The PAS domain-containing protein from Rhodospirillales offers a binder a mixed surface: a greasy patch for nonpolar side chains, ringed by charged residues and exposed backbone that ask for polar partners. A good binder must bury the first without leaving the second unanswered. The structures and the effects on binding described here are all computed, not measured; they are likely, but nobody has verified them.

Target sequence: MCNKCSICSGSCQVSSAPSSPQIARYRDLVRVESPPEHHNNAIGQFDSYWRSLREDLGRFPSRTHLDPIAMGAAILPWLLLVELREDSEGMFLFYRLCGTEIANLVGHDVTGKTSREVICDSNLKVIVEPYYFTLQEQQPSFWKTSVYHEVYSWRPAVRGVWPLSGCGEKIDMFVNLTVPVLGSMPKNL

Starting binder, a 63-residue minibinder: HMTNRQIIKEHRLIIKAIREWLKRPQLDPEDREFFEDYVEVTKRLIRMYKRLVRENGGDDDDE

Structure prediction before any mutation:
Amino acid sequence: MCNKCSICSGSCQVSSAPSSPQIARYRDLVRVESPPEHHNNAIGQFDSYWRSLREDLGRFPSRTHLDPIAMGAAILPWLLLVELREDSEGMFLFYRLCGTEIANLVGHDVTGKTSREVICDSNLKVIVEPYYFTLQEQQPSFWKTSVYHEVYSWRPAVRGVWPLSGCGEKIDMFVNLTVPVLGSMPKNL
Amino acid sequence: HMTNRQIIKEHRLIIKAIREWLKRPQLDPEDREFFEDYVEVTKRLIRMYKRLVRENGGDDDDE
């Protein structure tokens, strides 16, 4: 653990060009076998929907198989649609769509941004680990975590990640829901 | 079991959520077209359920 020494400072964090505001910090990430209780059971409802699509299709769903009417009003604000991309520097995430409650939770709308633009190095592992786990295990994953808020401090949240595929076999996109246990917080308090 | 009035309320919330997404200038054009189509479908469903409410004289006795 030498990331704070002067020898490692330049190589441990290359912050020469964060082009966008950083998302809120996460911590205490723990995988769970099923989501614990949380606001409106949004993750449980989406998991049932995703599994029914996979069973009916006989393949991983694509983004276009996701019907907003079927998902419903309890899920849509918490939806984060994430594309898996790769370049010469490795894999990264591209945020296709950031639900309004996710934007409130993490501090701003990340739609059209990359993980390299909005996630600082100290936050990166906790944010991206669920996606890489889901990619490696080829199945949905569920997590407990805490998300920092300047006023309310660390808020407990539940997270789910589901794979999507344009071709039906190779995972190229994810749905992420992140739902605070208590739901939305008052804006001003 | 939702009443027709409750279904209308649910569909209005769905449109509200999608319209917030459509305001995002960085929304991918294919996603924009996809969601615009769903707004139109949902509006048609609301119109249908409003007609059912009128024809049934408040189908759930909650008129």

On the target, P68, I69, L76, L79 and L97 form the greasy patch, and A73 gives it a small, shallow spot. Around it sit the positive R63 and R96 and the negative D67 and D109. The binder answers with two helices and the loop between them. From helix 1, I14 and W21 cover much of the patch, L13 rests on A73, and E10 hydrogen-bonds to the backbone of A73. In the loop, R24 pairs with D109 and D28 with R96. From helix 2, D31 pairs with R63 and R96, while F34, F35, Y38 and L45 add nonpolar contact. This design is the first incumbent.

The first round makes one mutation in helix 1, L to T at position 13. The short version for L13T: likely worse binding. The binder's T13 still rests on the target's A73, as L13 did, but F34 loses its contact with T64 and F35 its contact with P68. New hydrogen bonds from Y38 to D67 and to the backbone of I69 do not make up for this in the prediction. A plausible reason is that threonine, smaller and more polar than leucine, gives less nonpolar contact. The incumbent stays.

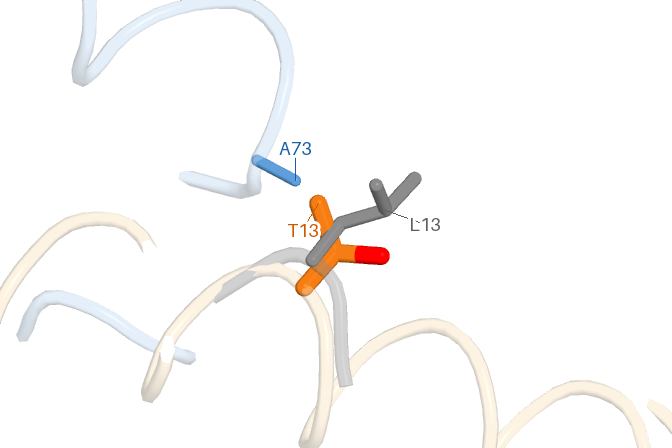
Mutation L13T beside the target's A73, with the old side chain in gray, the new one in orange and the target in blue. Each close-up shows one of several predicted models, with close polar atoms joined by dashes; a bond that most other predictions lack is treated as absent in the text.

Round 2 combines three mutations: I to L at position 18 in helix 1, R to L at position 24 in the loop, and V to P at position 41 in helix 2. On this prediction, the trio would make binding no different. L18 keeps the contact with P68 that I18 had. R24 gives up its salt bridge with D109 and its hydrogen bonds to T111 and the backbone of C98, and L24 simply lies against D109 and T111. V41 has only a slight contact with I69, and P41 has none that lasts. The contacts do not explain why losing so much polar pairing costs nothing, and the three effects cannot be separated. The incumbent stays.

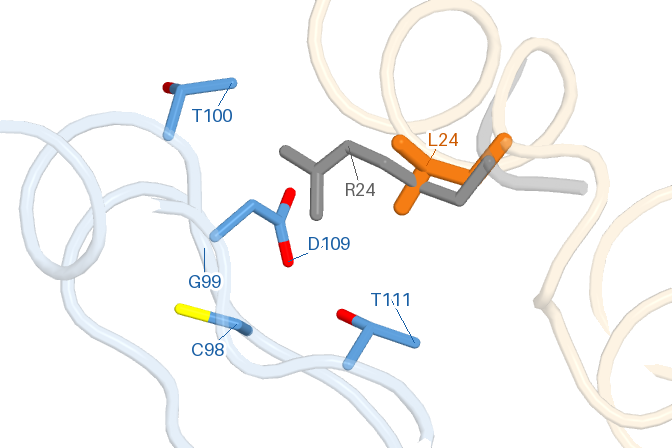
Mutation R24L near the target's C98, G99, T100, D109 and T111.

Round 3 also makes three mutations: I to L at position 14 in helix 1, Q to N at position 26 in the loop, and Y to F at position 38 in helix 2. The model suggests that together they leave affinity for the target far lower than before. L14 still covers I69, G72, A73 and L76, and adds P68. N26 has only a faint hold near T111 and G112, where Q26 sat firmly against G112. F38 keeps P68 and I69 but loses D67, perhaps because it lacks tyrosine's hydroxyl. Contacts from L13 to A73, W21 to L79 and F34 to T64 also go. No single mutation can be blamed, and the incumbent stays.

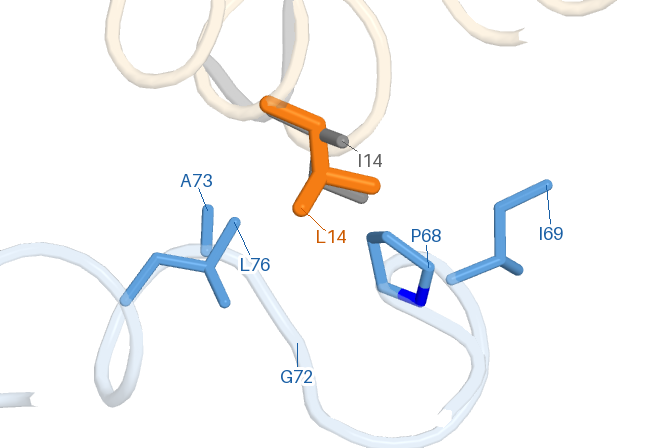
Mutation I14L against the target's P68, I69, G72, A73 and L76.

Round 4 changes F to V at position 35 in helix 2. The short version for F35V: likely worse binding. F35 lies against P68 and L97 of the target, and V35 keeps no lasting contact with either. The likely reason is size: valine is too small to fill the space of an aromatic ring. A new salt bridge between the binder's E30 and R63 does not offset the loss in the prediction. The incumbent stays.

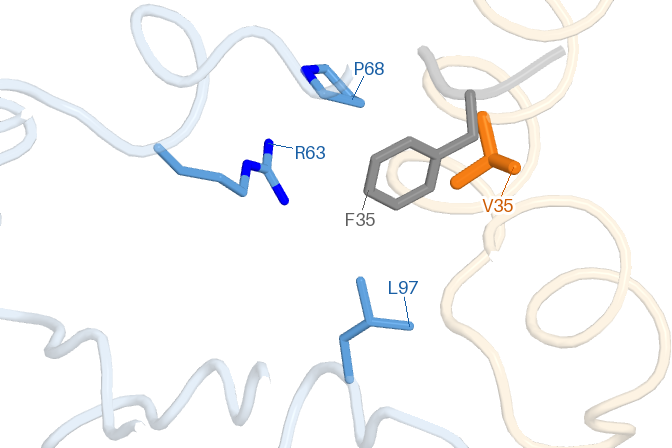
Mutation F35V near the target's R63, P68 and L97.

Round 5 places three mutations along helix 1: L to Q at position 13, I to L at position 14, and I to L at position 18. On this prediction, the set would make binding much weaker. Q13 only grazes A73. L14 holds P68 and I69 but gives up G72, A73 and L76, and L18 has only a light touch on P68 and L76. E10 also loses its hydrogen bond to the backbone of A73. Putting polar glutamine among nonpolar neighbors may contribute, but the round does not isolate it. The incumbent stays.

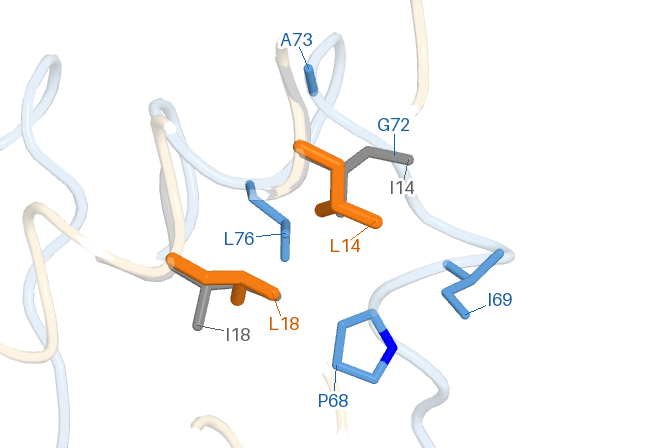
Mutations I14L and I18L near the target's P68, I69, G72, A73 and L76.

Round 6 changes W to T at position 21, near the end of helix 1. The model suggests that W21T leaves affinity for the target far lower than before. W21 spans L76, L79 and L97 in the greasy patch. With T21 the model cannot settle on a trustworthy arrangement, so no new contacts can be read. The inference is that small, polar threonine cannot replace the broad nonpolar surface of tryptophan. The incumbent stays.

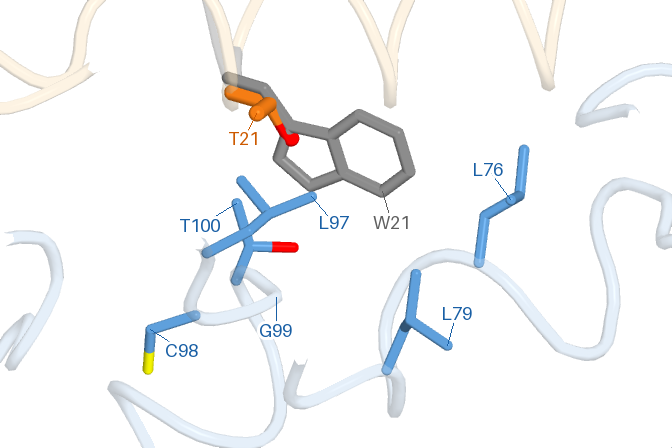
Mutation W21T, laid onto the earlier design's pose, near the target's L76, L79, L97, C98, G99 and T100.

Round 7 returns to position 13 with L to F. The short version for L13F: likely much worse binding. F13 reaches both A73 and P77, one target residue more than L13. Elsewhere, though, I14 loses A73, A17 loses L76 and W21 loses L79. The larger ring is probably too bulky for this spot and disturbs its neighbors. The incumbent stays.

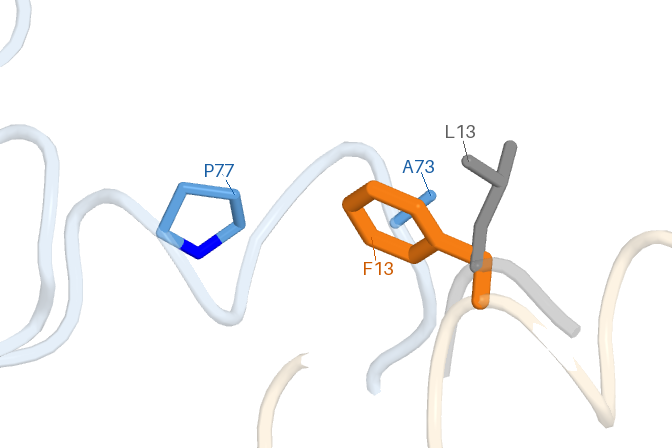
Mutation L13F beside the target's A73 and P77.

Round 8 joins that same L to F at position 13 with two loop mutations, L to R at position 27 and D to R at position 28. On this prediction, the combination would make binding much weaker. The binder now sits differently on the target: F13 makes only a slight contact with R63, and neither R27 nor R28 holds a lasting one. The salt bridge from D28 to R96 is gone, and an arginine there would be expected to repel R96 instead. L13F alone already carries a large predicted penalty, so the loop's share is unclear. The incumbent stays.

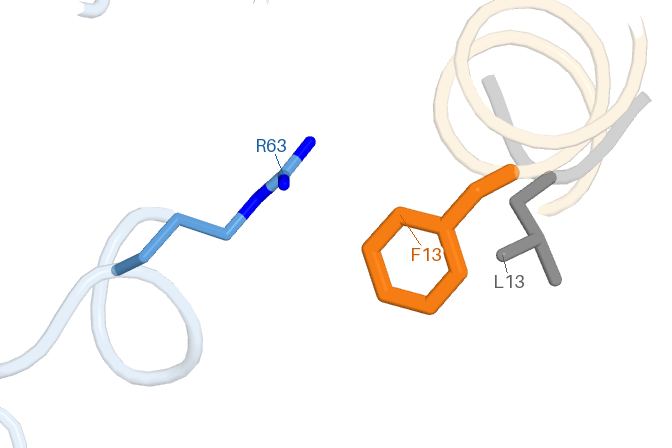
Mutation L13F near the target's R63, with the old binder laid onto the new pose.

Round 9 changes R to Q at position 24 in the loop. The model suggests that R24Q leaves affinity for the target lower than before. Q24 keeps the hydrogen bonds to T111 and the backbone of C98, and still hydrogen-bonds to D109, but it has no charge with which to form R24's salt bridge. That missing charge may matter, although R24L came at no predicted cost within its trio. Contacts from W21 to L79, F34 to T64 and F35 to P68 are lost as well. The incumbent stays.

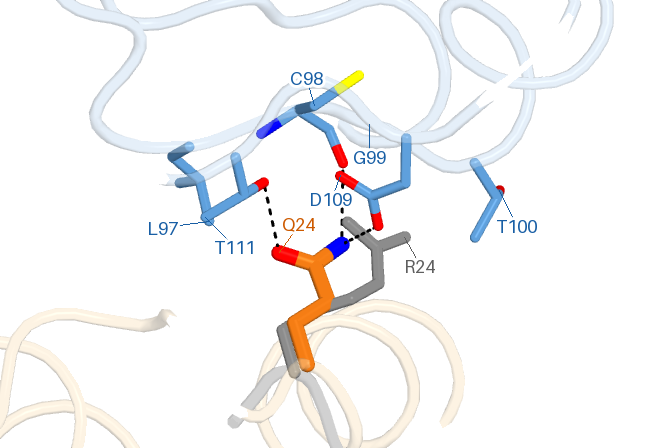
Mutation R24Q near the target's L97, C98, G99, T100, D109 and T111.

Round 10 changes V to K at position 41 in helix 2. The short version for V41K: likely better binding. V41 has only a slight contact with I69, and K41 has no lasting contact at all, so the contacts do not explain the gain. A positive charge in the neighborhood of the target's negative D67 may help, but that is only an inference. The design with K41 becomes the incumbent.

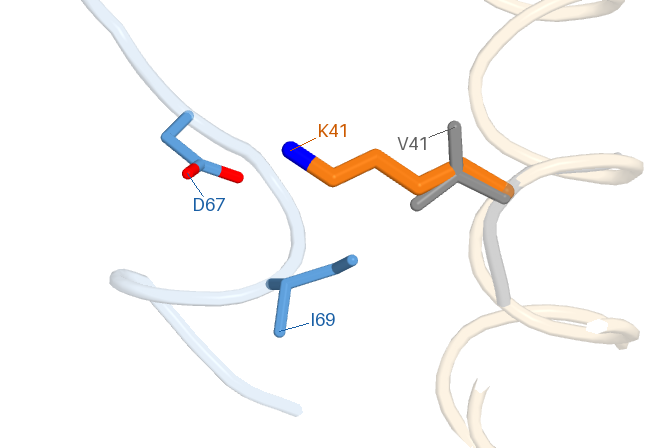
Mutation V41K near the target's D67 and I69.

Round 11 makes three mutations: E to L at position 10 and I to S at position 14, both in helix 1, and L to N at position 27 in the loop. On this prediction, the trio would make binding much weaker. In the incumbent, E10 hydrogen-bonds to the backbone of A73, I14 covers I69, G72, A73 and L76, and L27 lightly meets R96, L97 and T111. The model gives no reliable placement for the variant, so its contacts cannot be compared. Small, polar serine is a poor substitute for isoleucine on a greasy surface, but its share cannot be separated out. The incumbent stays.

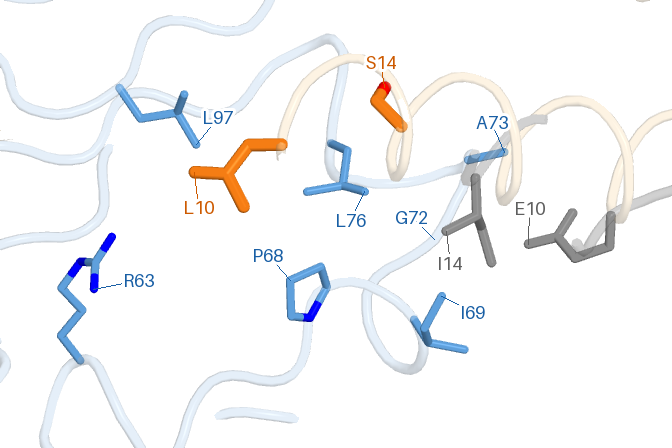
Mutations E10L and I14S near the target's R63, P68, I69, G72, A73, L76 and L97.

Round 12 changes A to I at position 17 in helix 1. The model suggests that A17I leaves affinity for the target about where it was. A17 touches L76, and the larger I17 also reaches A73 and P77. Meanwhile W21 loses L79 and F34 loses P68, so the added nonpolar contact may simply be canceled by losses nearby. The incumbent stays.

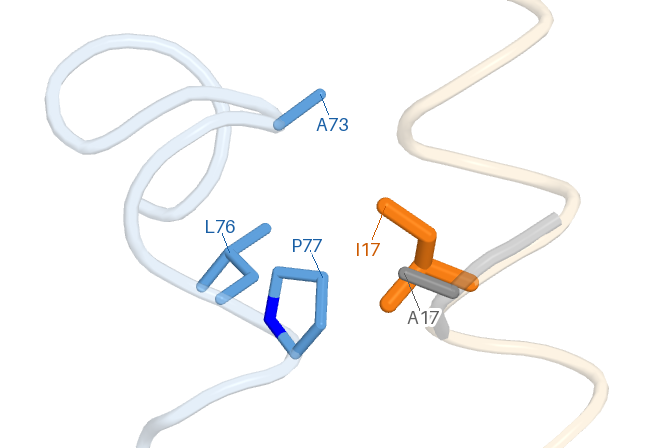
Mutation A17I near the target's A73, L76 and P77.

Round 13 makes three mutations: Q to E at position 26 in the loop, and Y to T at position 38 and T to A at position 42 in helix 2. The short version for the trio: likely better binding. E26 rests on T111 as Q26 did. T38 keeps P68 and I69 but gives up Y38's contact and hydrogen bond with D67. K41 now forms a salt bridge with D67, and A42 lies against I69, which T42 barely met. The smaller side chains may give K41 room to reach D67, though the round cannot say which mutation matters. All three carry forward in the new incumbent.

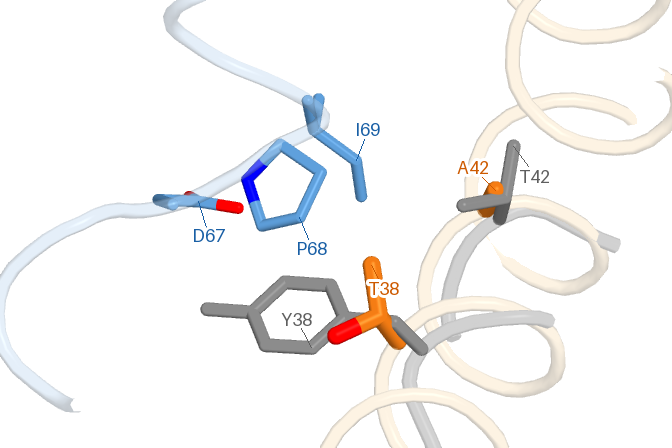
Mutations Y38T and T42A near the target's D67, P68 and I69.

Round 14 makes three mutations: E to W at position 10 in helix 1, and K to V at position 41 and A to I at position 42 in helix 2. On this prediction, the set would make binding weaker. W10 spreads over G72, A73 and A74 but loses E10's hydrogen bond to the backbone of A73. V41 and I42 both still touch I69, yet uncharged valine cannot keep the salt bridge with D67. Lost polar pairing is a reasonable suspect, with the blame shared among three mutations. The incumbent stays.

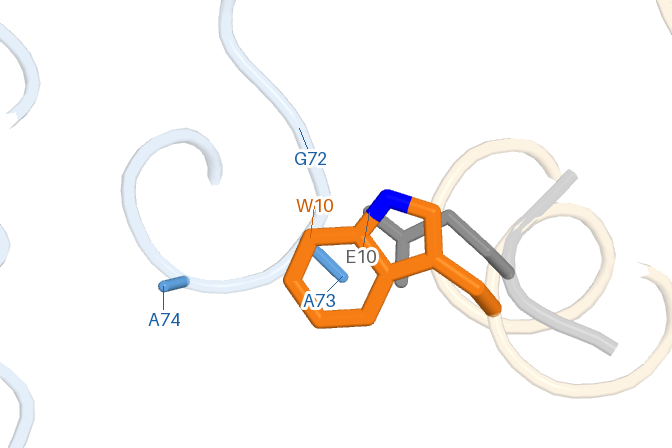
Mutation E10W near the target's G72, A73 and A74.

Round 15 changes H to Y at position 11 in helix 1. The model suggests that H11Y leaves affinity for the target about where it was. H11 and Y11 both lie against I69, so one aromatic ring seems to serve about as well as the other. The incumbent stays.

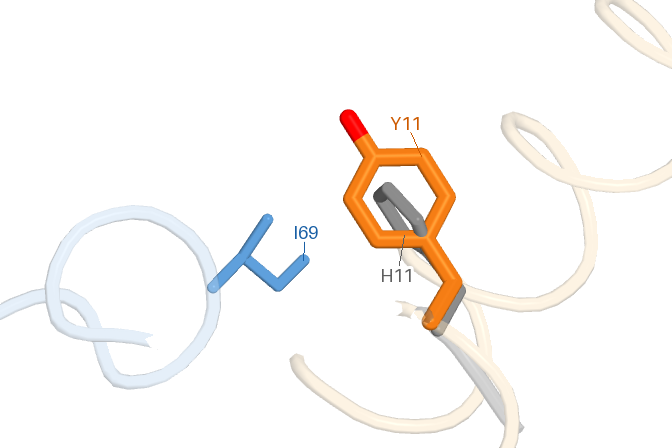
Mutation H11Y beside the target's I69.

The best design overall is therefore the incumbent from round 13, which carries V41K, Q26E, Y38T and T42A. Its predicted binding is far stronger than that of the starting binder.

Final binder: HMTNRQIIKEHRLIIKAIREWLKRPELDPEDREFFEDTVEKAKRLIRMYKRLVRENGGDDDDE

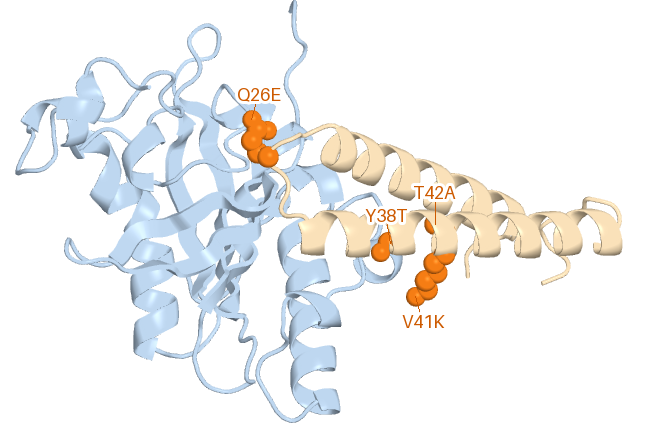
The whole final complex, with the target in pale blue, the binder in pale orange and the side chains that differ from the start as orange spheres.

Taken together, the predictions favor a binder that keeps a firm nonpolar core and places its charges with care. W21 should stay large and aromatic over L76, L79 and L97, and F35 should stay large over P68 and L97. Position 13 favors leucine beside A73: threonine is predicted to be worse and phenylalanine much worse. I14 is best kept, although its replacements were tried only in company. Positions 11 and 17 look tolerant of the single changes tried.

Around that core, the target's charges want opposite partners. K41 suits D67, and its gain is predicted even when it is the only change. D28 and D31 face the positive R63 and R96, so positive side chains there look unwise, though D31 was never varied and D28 only in company. E10 appears useful for its hydrogen bond to the backbone of A73, again without an isolated test. R24 is favored over glutamine, but its leucine result leaves the need for charge in doubt. At positions 26, 38 and 42, E, T and A are favored as a set, with no way to say which contributes most. The main things to avoid are small or polar replacements in the greasy core, extra bulk beside A73, and the loss of the positive charge facing D67.